Engineer: A histidine on a strand marks this site on the target, a HicB-like antitoxin domain-containing protein from Bacteroidales. The binder is an antibody Fv, numbered sequentially along each chain.

Target: MGTISIIIERADDGTYGAYAENVPGIYGMGRTAAEVKQSIRDAIDTVKESLDTPPPAVLLGDYELAFHYATAEIYS

Starting design: VH: EVQLVQSGAEVKKPGASVKVSCKASGYSFTNYIFHWVRQAPGQGLEWIGGIDLLVRRTIYRRKFQGRVTMTADTSTSTVYMELSSLRSEDTAVYYCARELEGQLAYWGQGTLVTVSS VL: DVQVTQSPSSLSASVGDRVTITCRSSQSISGGGSIIEISWYLHKPGKAPQLLIYETSKRASGVPDRFSGSGSGTDFTLTISSLQPEDFATYYCMQEDEGSYTFGQGTKVEIK

Folding the sequences together gives this model.
């Protein structure tokens, strides 16, 4: 069981960007936390389905996603 | 296979502090996100806060800010929760849990903390 | 502050009954702008809580298919299609918002 560590960052305009810290080529973005998480899942699927290169080994077996929020800002 | 093993029961006086430990088994301890949840007698589950070891960030429920501190020791794969200025209403079973995909998938066995005068 | 309220607070049921528990969030959108998703936990005295349902409707690994979740907006439901003896427990819904968590007050399911 491998863990894919996803870093979620909030941009100045309030949108979210994300990348896998330990798997090259996995990026996501969205207007909400739910959208960026889905964008990451879609990016992983794209890498797994690529005909040009084999996917990284962690993606061939069972894996889990860990979503890490890089800032703890609470809007009031 | 994830196992979370917590420290044993504690009995404390009001005004004291308690520090509960949670030892995680497994590879890549520093990639984990841990949370603490408690249940007082006759009450429901209450989230206290969490610690993200990868980005080195803590979040506490507002009710506990100022009284709770969460830390980790990577050399022993252990996370800690310290609650200070204890009151009788802090009597509860305290659970550590490991987050997976935004939910609490793995739980420790719980630690009873009793605060009595 | 987000509030999550469960209904009923308790219920009595027999083995084989269909049981429905509801969960309502005070907000349809989290503080970060995300659409709300709910997870469900089972808790028995003396044992650690157990994740049953995540992302509103997805069963966690090893959870029997008699457990199902549904809902959207502010209103969510856990259904047990045919209650078994091992299902007598307290059930909690939980809302996650950017690493912060809020539990409902719980629903105790007792044997009639």
């Amino acid at each position: 069981m491998g863990t894919i560590s996803i870093i979620i960052e909030r941009a100045d305009d309030g949108t979210y960007g994300a990348y896998a810290e330990n798997v090259p080529g996995i990026y996501g973005m969205g207007r909400t936390a739910a959208e960026v998480k889905q964008s990451i899942r879609d990016a992983i699927d794209t890498v797994k389905e690529s005909l040009d290169t084999p996917p990284p080994a962690v993606l061939l077996g069972d894996y889990e996603l860990a979503f890490h929020y890089a800032t703890a800002e609470i809007y009031s | 296979e994830v196992q979370l093993v917590q420290s044993g029961a504690e009995v404390k006086k009001p005004g004291a502090s308690v520090k509960v430990s949670c030892k995680a088994s497994g590879y890549s301890f520093t990639n984990y996100i841990f949370h603490w949840v408690r249940q007082a007698p006759g009450q429901g589950l209450e989230w206290i806060g969490g610690i993200d070891l990868l980005v080195r960030r803590t979040i506490y429920r507002r009710k506990f800010q100022g009284r709770v501190t969460m830390t980790a020791d990577t050399s022993t794969s252990t996370v800690y929760m310290e609650l200070s200025s204890l009151r009788s209403e802090d009597t509860a079973v305290y659970y550590c849990a490991r987050e997976l995909e935004g939910q609490l998938a793995y739980w420790g066995q719980g630690t009873l903390v009793t605060v009595s005068s | 502050d987000v509030q999550v309220t469960q209904s009923p607070s308790s219920l009595s049921a027999s083995v084989g009954d269909r049981v429905t528990i509801t969960c309502r969030s005070s907000q349809s959108i989290s503080g970060g702008g995300s659409i709300i998703e709910i997870s469900w936990y089972l808790h028995k005295p003396g044992k650690a809580p157990q994740l049953l349902i995540y992302e509103t409707s997805k069963r966690a690994s090893g959870v029997p298919d008699r457990f199902s979740g549904s809902g959207s907006g502010t209103d969510f439901t856990l259904t047990i299609s045919s209650l078994q003896p091992e299902d007598f427990a307290t059930y909690y819904c939980m809302q996650e918002d950017e690493g912060s968590y809020t539990f409902g007050q719980g629903t105790k399911v007792e044997i009639k």

Analyst: That is target His68. Every structure and change in binding here comes from computation, not measurement.

Engineer: What does light-chain E98F do? This CDR-L3 glutamate hydrogen-bonds to target Tyr16 and lies against Tyr69.

Analyst: It ranks about the same, so the starting design remains the current lead. The pose shifts, and phenylalanine spreads across target Ile8, Glu9, Arg10 and both tyrosines. Broader contact may offset the lost hydrogen bond.

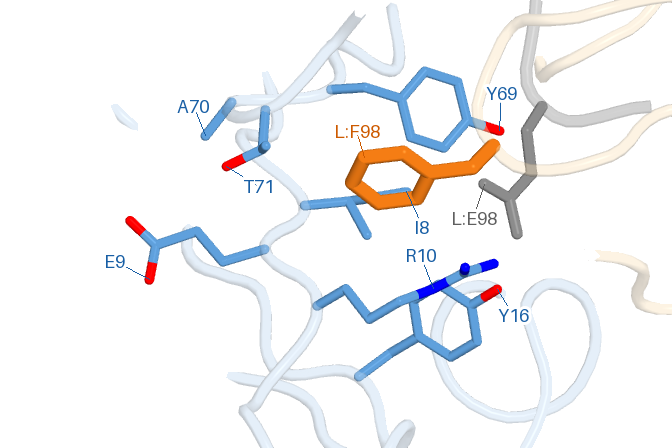
Light-chain E98F near target Ile8, Arg10, Tyr16 and Tyr69, with the old side chain gray, the new one orange and target residues blue. In every panel, a dashed line is a polar contact in that particular model; the text goes by what most predictions agree on, which may be fewer bonds.

Engineer: And heavy-chain N31S, in CDR-H1? The asparagine's backbone hydrogen-bonds to target His68.

Analyst: That is a predicted gain, and it becomes the current lead. Serine only grazes target Thr3, Ser5, Ala66 and His68, so the contacts don't explain the improvement.

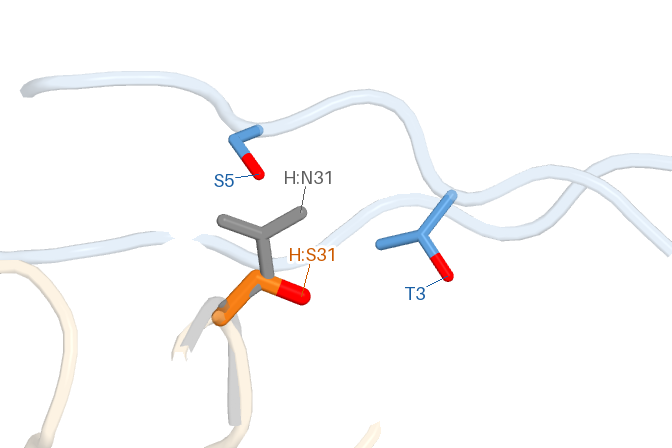
Heavy-chain N31S beside target Thr3 and Ser5.

Engineer: What about light-chain I38V+A60L, in CDR-L1 and CDR-L2? Neither original residue has lasting contact with the target.

Analyst: Predicted binding holds level, and the pair is dropped. Neither replacement engages the target. Elsewhere, light-chain Ile35 reaches target Glu35, while light-chain Glu37 loses its salt bridge to target Lys37, perhaps an even trade.

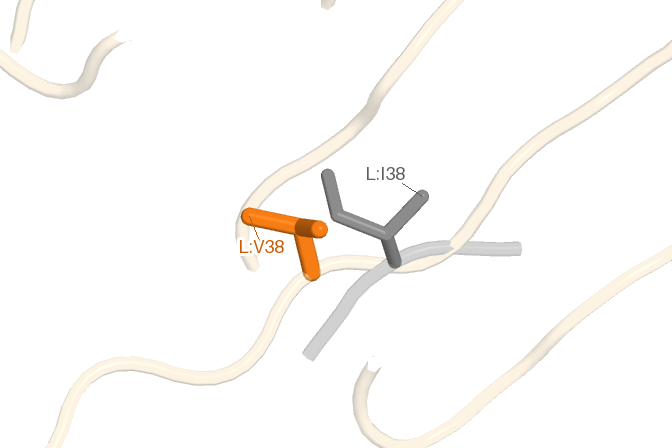
Light-chain I38V, with no target residue close enough to draw.

Engineer: Light-chain G33S replaces a CDR-L1 glycine that brushes target Thr32 and Glu35. How does it fare?

Analyst: It ranks alongside the current lead, which stays. Serine makes no consistent contact, suggesting those faint touches matter little.

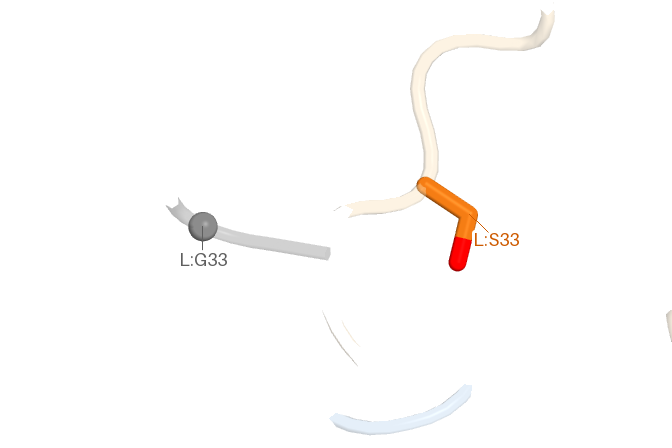
Light-chain G33S, with the old binder overlaid on the new pose.

Engineer: And heavy-chain D52Y? This CDR-H2 aspartate sits against target His68 and hydrogen-bonds to it.

Analyst: It is predicted to diminish binding. Tyrosine leans on target His68 and Tyr69 without that hydrogen bond, and the bridge from light-chain Glu37 to target Lys37 also goes. A short carboxylate probably suits the histidine's polar ring better than a bulky aromatic does.

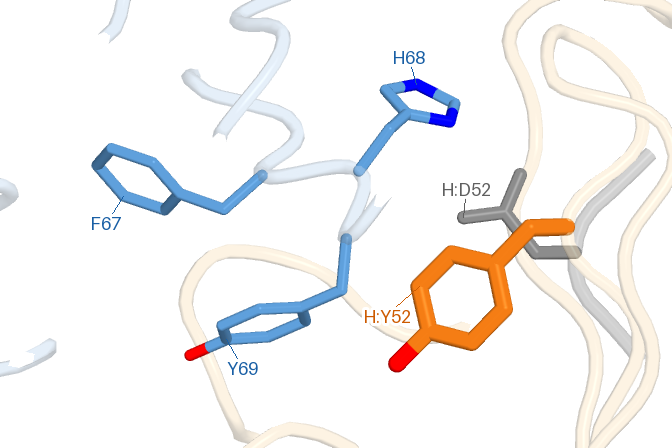
Heavy-chain D52Y beside target Phe67, His68 and Tyr69.

Engineer: What about light-chain A60L alone, where the alanine has no regular target partner?

Analyst: There is no appreciable predicted change, so alanine stays. Leucine finds no partner either, which likely explains it.

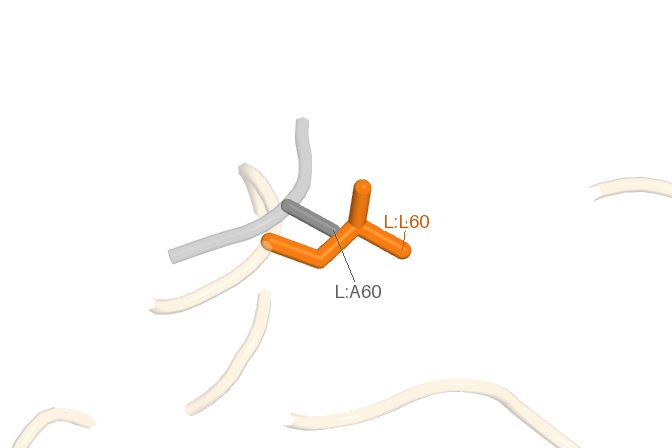
Light-chain A60L, with no target residue within drawing range.

Engineer: How about heavy-chain D52E + light-chain G99E? The aspartate bonds to target His68, and the CDR-L3 glycine skims target Tyr69.

Analyst: The design ranks far worse. Its placement is too uncertain to read contacts from. The longer acid might misalign with the histidine, or the added charge might repel neighbouring light-chain glutamates, but neither mutation can be singled out.

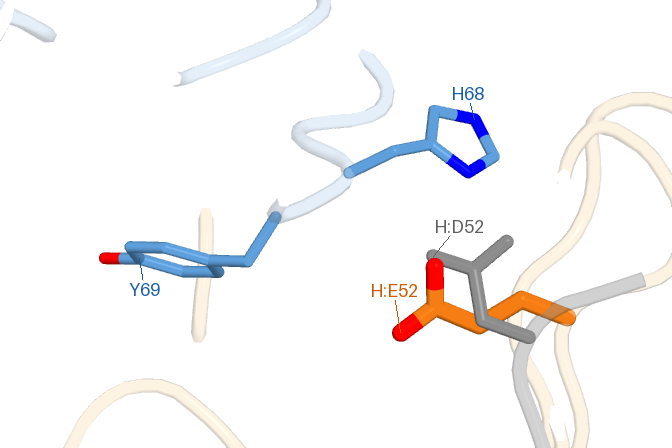
Heavy-chain D52E with target His68 and Tyr69.

Engineer: What happens with heavy-chain L54Q? That CDR-H2 leucine rests against target His68.

Analyst: A predicted loss. The pose shifts, with glutamine still touching the histidine and adding a hydrogen bond to target Ser5. That bond may not repay the cost of stripping water from an amide and giving up nonpolar cover.

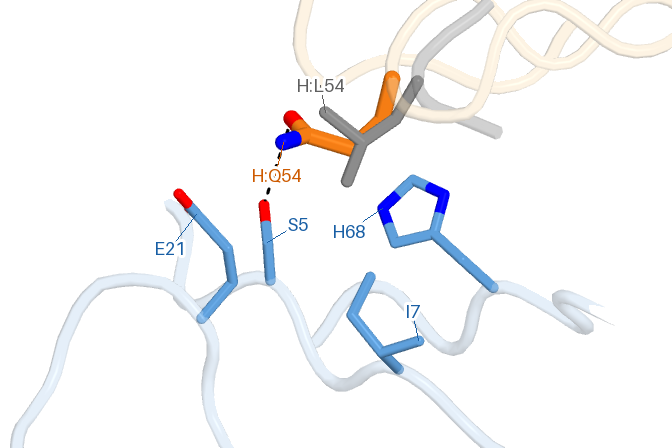
Heavy-chain L54Q among target Ser5, Ile7, Glu21 and His68.

Engineer: And heavy-chain L100Y + light-chain E98D? The CDR-H3 leucine contacts target Glu64, while the glutamate meets target Tyr16 and Tyr69.

Analyst: The ranking hardly moves, and neither is kept. Tyrosine still contacts target Glu64, and the shorter aspartate keeps the hydrogen bond to target Tyr16 but loses Tyr69. Both seem to preserve much of the original role.

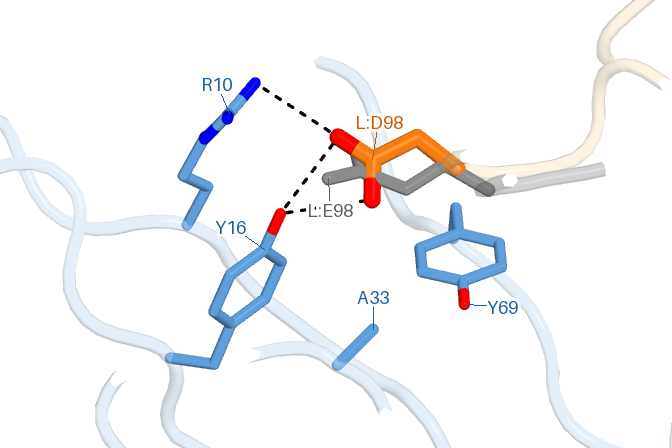
Light-chain E98D near target Arg10, Tyr16, Ala33 and Tyr69.

Engineer: What about heavy-chain G102F+Q103T, in CDR-H3? Neither original residue has lasting contact with the target.

Analyst: The pair is predicted to boost binding greatly, and joins heavy-chain N31S in the current lead. Phenylalanine nestles among target Ala33, Lys37, Phe67 and Tyr69, while threonine makes no settled contact. The pose shifts: heavy-chain Tyr27 and Tyr32 gain hydrogen bonds to target Glu64 and Thr3 respectively, and heavy-chain Glu101 loses its backbone bond to target Leu65. The ring plausibly fills a largely nonpolar space between helix and strand, though no design separates the two mutations.

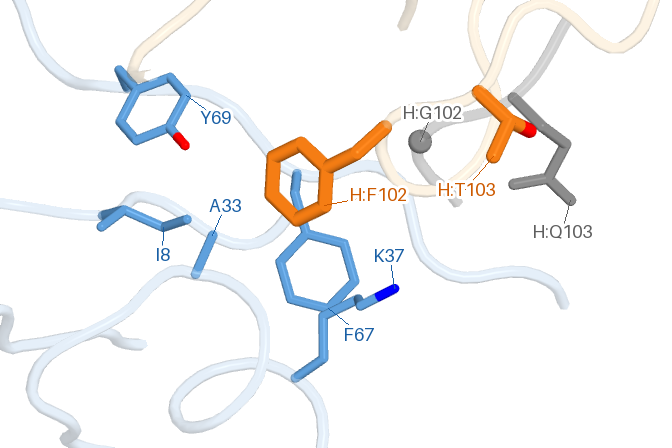
Heavy-chain G102F+Q103T with target Ile8, Ala33, Lys37, Phe67 and Tyr69.

Engineer: In the same loop, heavy-chain E99Y replaces a glutamate that just reaches target Phe67. What follows?

Analyst: A large predicted loss. Tyrosine meets target Ala66 and hydrogen-bonds to the backbone of target Phe67, but the pose moves and heavy-chain Tyr27 loses target Met1 and Glu64. Accommodating the ring may pull that edge of the interface apart.

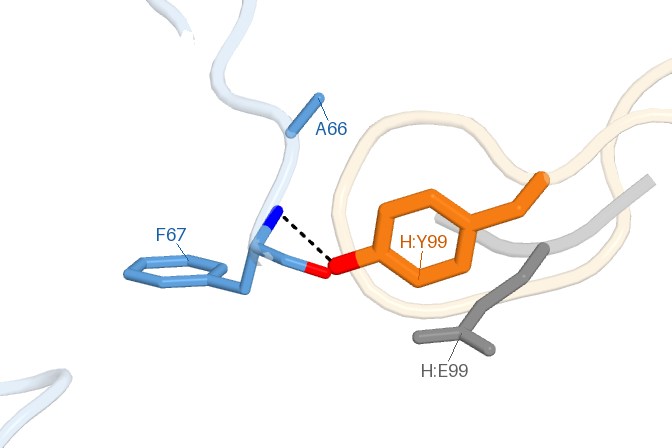
Heavy-chain E99Y beside target Ala66 and Phe67.

Engineer: And heavy-chain Y32W? This CDR-H1 tyrosine hydrogen-bonds to target Thr3 and Glu64 and touches Ala66.

Analyst: It ranks about even, so tyrosine stays. Tryptophan loses those bonds but covers the same residues plus target Leu65, and heavy-chain Ser28 now bonds to target Thr3. These additions probably compensate.

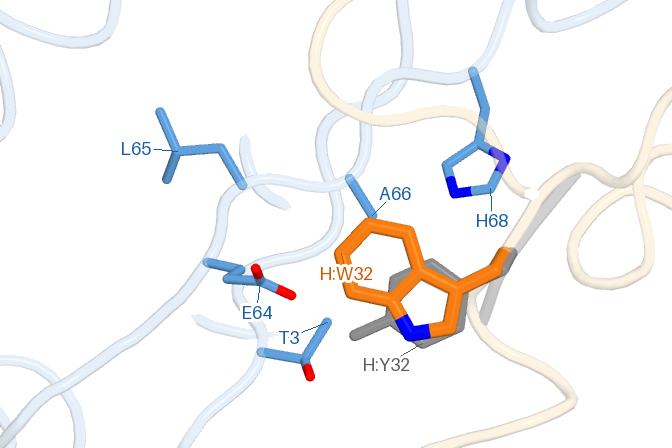
Heavy-chain Y32W near target Thr3, Glu64, Leu65 and Ala66.

Engineer: What does light-chain I35S do? The CDR-L1 isoleucine lies against target Thr32.

Analyst: Predicted binding is essentially unchanged, and the current lead stands. Serine merely brushes target Thr32 and Ala34, so the isoleucine's contact appears dispensable.

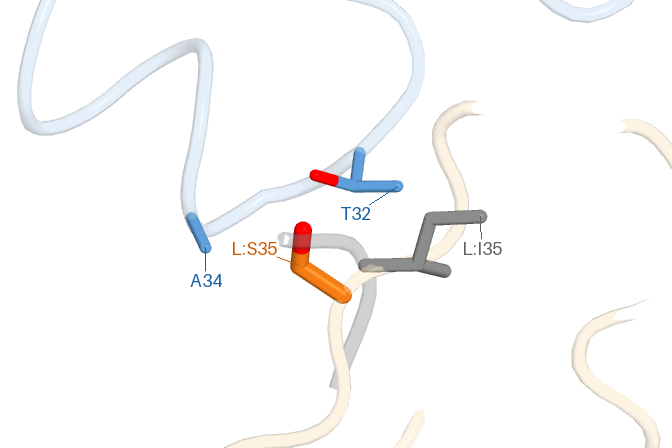
Light-chain I35S beside target Thr32 and Ala34.

Engineer: How about light-chain G32L+G99W? These glycines lightly touch target Arg31 and Tyr69, respectively.

Analyst: That design ranks worse. Leucine, in CDR-L1, still only grazes the arginine, while tryptophan presses against the tyrosine. Either loop may need glycine's flexibility or small size, but the contacts don't settle it.

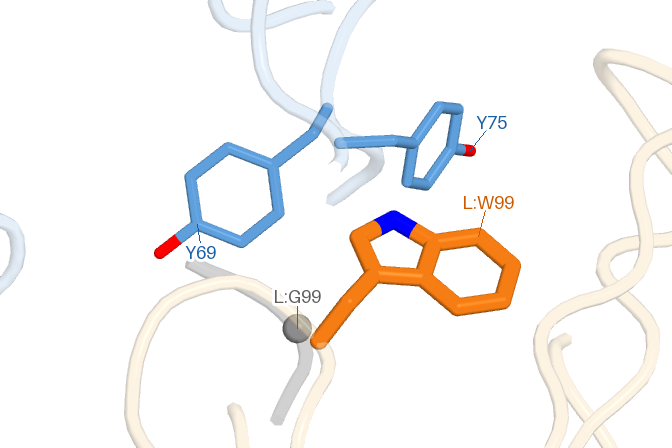
Light-chain G99W near target Tyr69 and Tyr75.

Engineer: And light-chain G31K, at a CDR-L1 glycine that skims target Arg31?

Analyst: It makes little predicted difference and isn't kept. Lysine forms no persistent contact, so its charge is probably left in solvent.

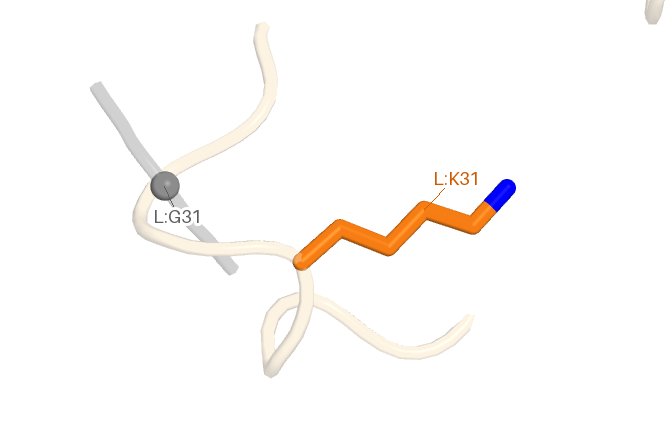
Light-chain G31K, with the old binder superimposed on the new pose.

Engineer: What about light-chain I35K, replacing the isoleucine against target Thr32?

Analyst: It ranks level with the current lead, which stays. Like serine, lysine makes only glancing contact with target Thr32 and Ala34, suggesting a tolerant position at the rim.

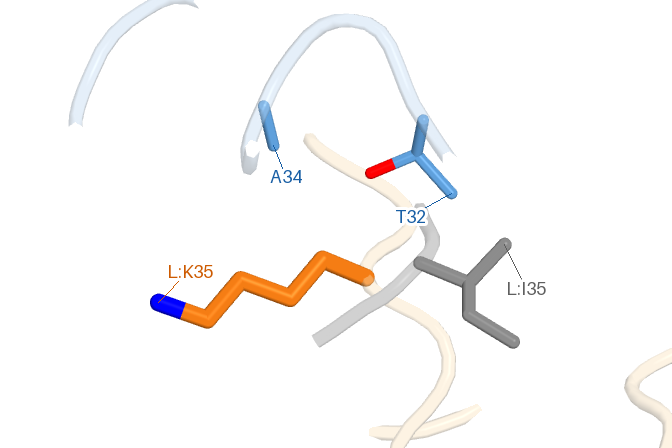
Light-chain I35K beside target Thr32 and Ala34.

Engineer: Which design is best overall?

Analyst: The one carrying heavy-chain N31S+G102F+Q103T. It ranks far better than the start, and its interface is predicted with confidence.

Final design: VH: EVQLVQSGAEVKKPGASVKVSCKASGYSFTSYIFHWVRQAPGQGLEWIGGIDLLVRRTIYRRKFQGRVTMTADTSTSTVYMELSSLRSEDTAVYYCARELEFTLAYWGQGTLVTVSS VL: DVQVTQSPSSLSASVGDRVTITCRSSQSISGGGSIIEISWYLHKPGKAPQLLIYETSKRASGVPDRFSGSGSGTDFTLTISSLQPEDFATYYCMQEDEGSYTFGQGTKVEIK

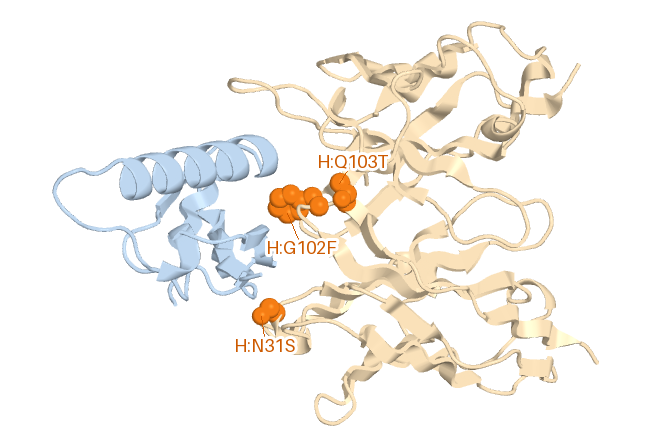
The final complex, with the target pale blue, the binder pale orange and side chains that differ from the start as orange spheres.

Engineer: So what does this target want from a binder?

Analyst: The predictions favor an aromatic ring between the target's helix and its Phe67 and Tyr69, supplied by heavy-chain Phe102 with Thr103 alongside. Around target His68, they favor a short acid at heavy-chain 52, nonpolar leucine at 54 and serine at 31, whose backbone bonds to the histidine in the final model.

Complementary charges surround these contacts, though most are never varied. Heavy-chain Arg98 pairs with target Glu64, supported by heavy-chain Tyr27 and Tyr32. Heavy-chain Glu101 meets target Arg41, light-chain Glu37 meets target Lys37, and light-chain Glu55 bridges to both. Light-chain positions 31, 33, 35, 38, 60 and 98 tolerate the mutations tried, without predicted gain.

The predictions argue against tyrosine at heavy-chain 52 or 99 and glutamine at heavy-chain 54, even though each adds contacts. They also suggest keeping light-chain Gly99, although both designs that replace it carry a second mutation that could explain the predicted loss.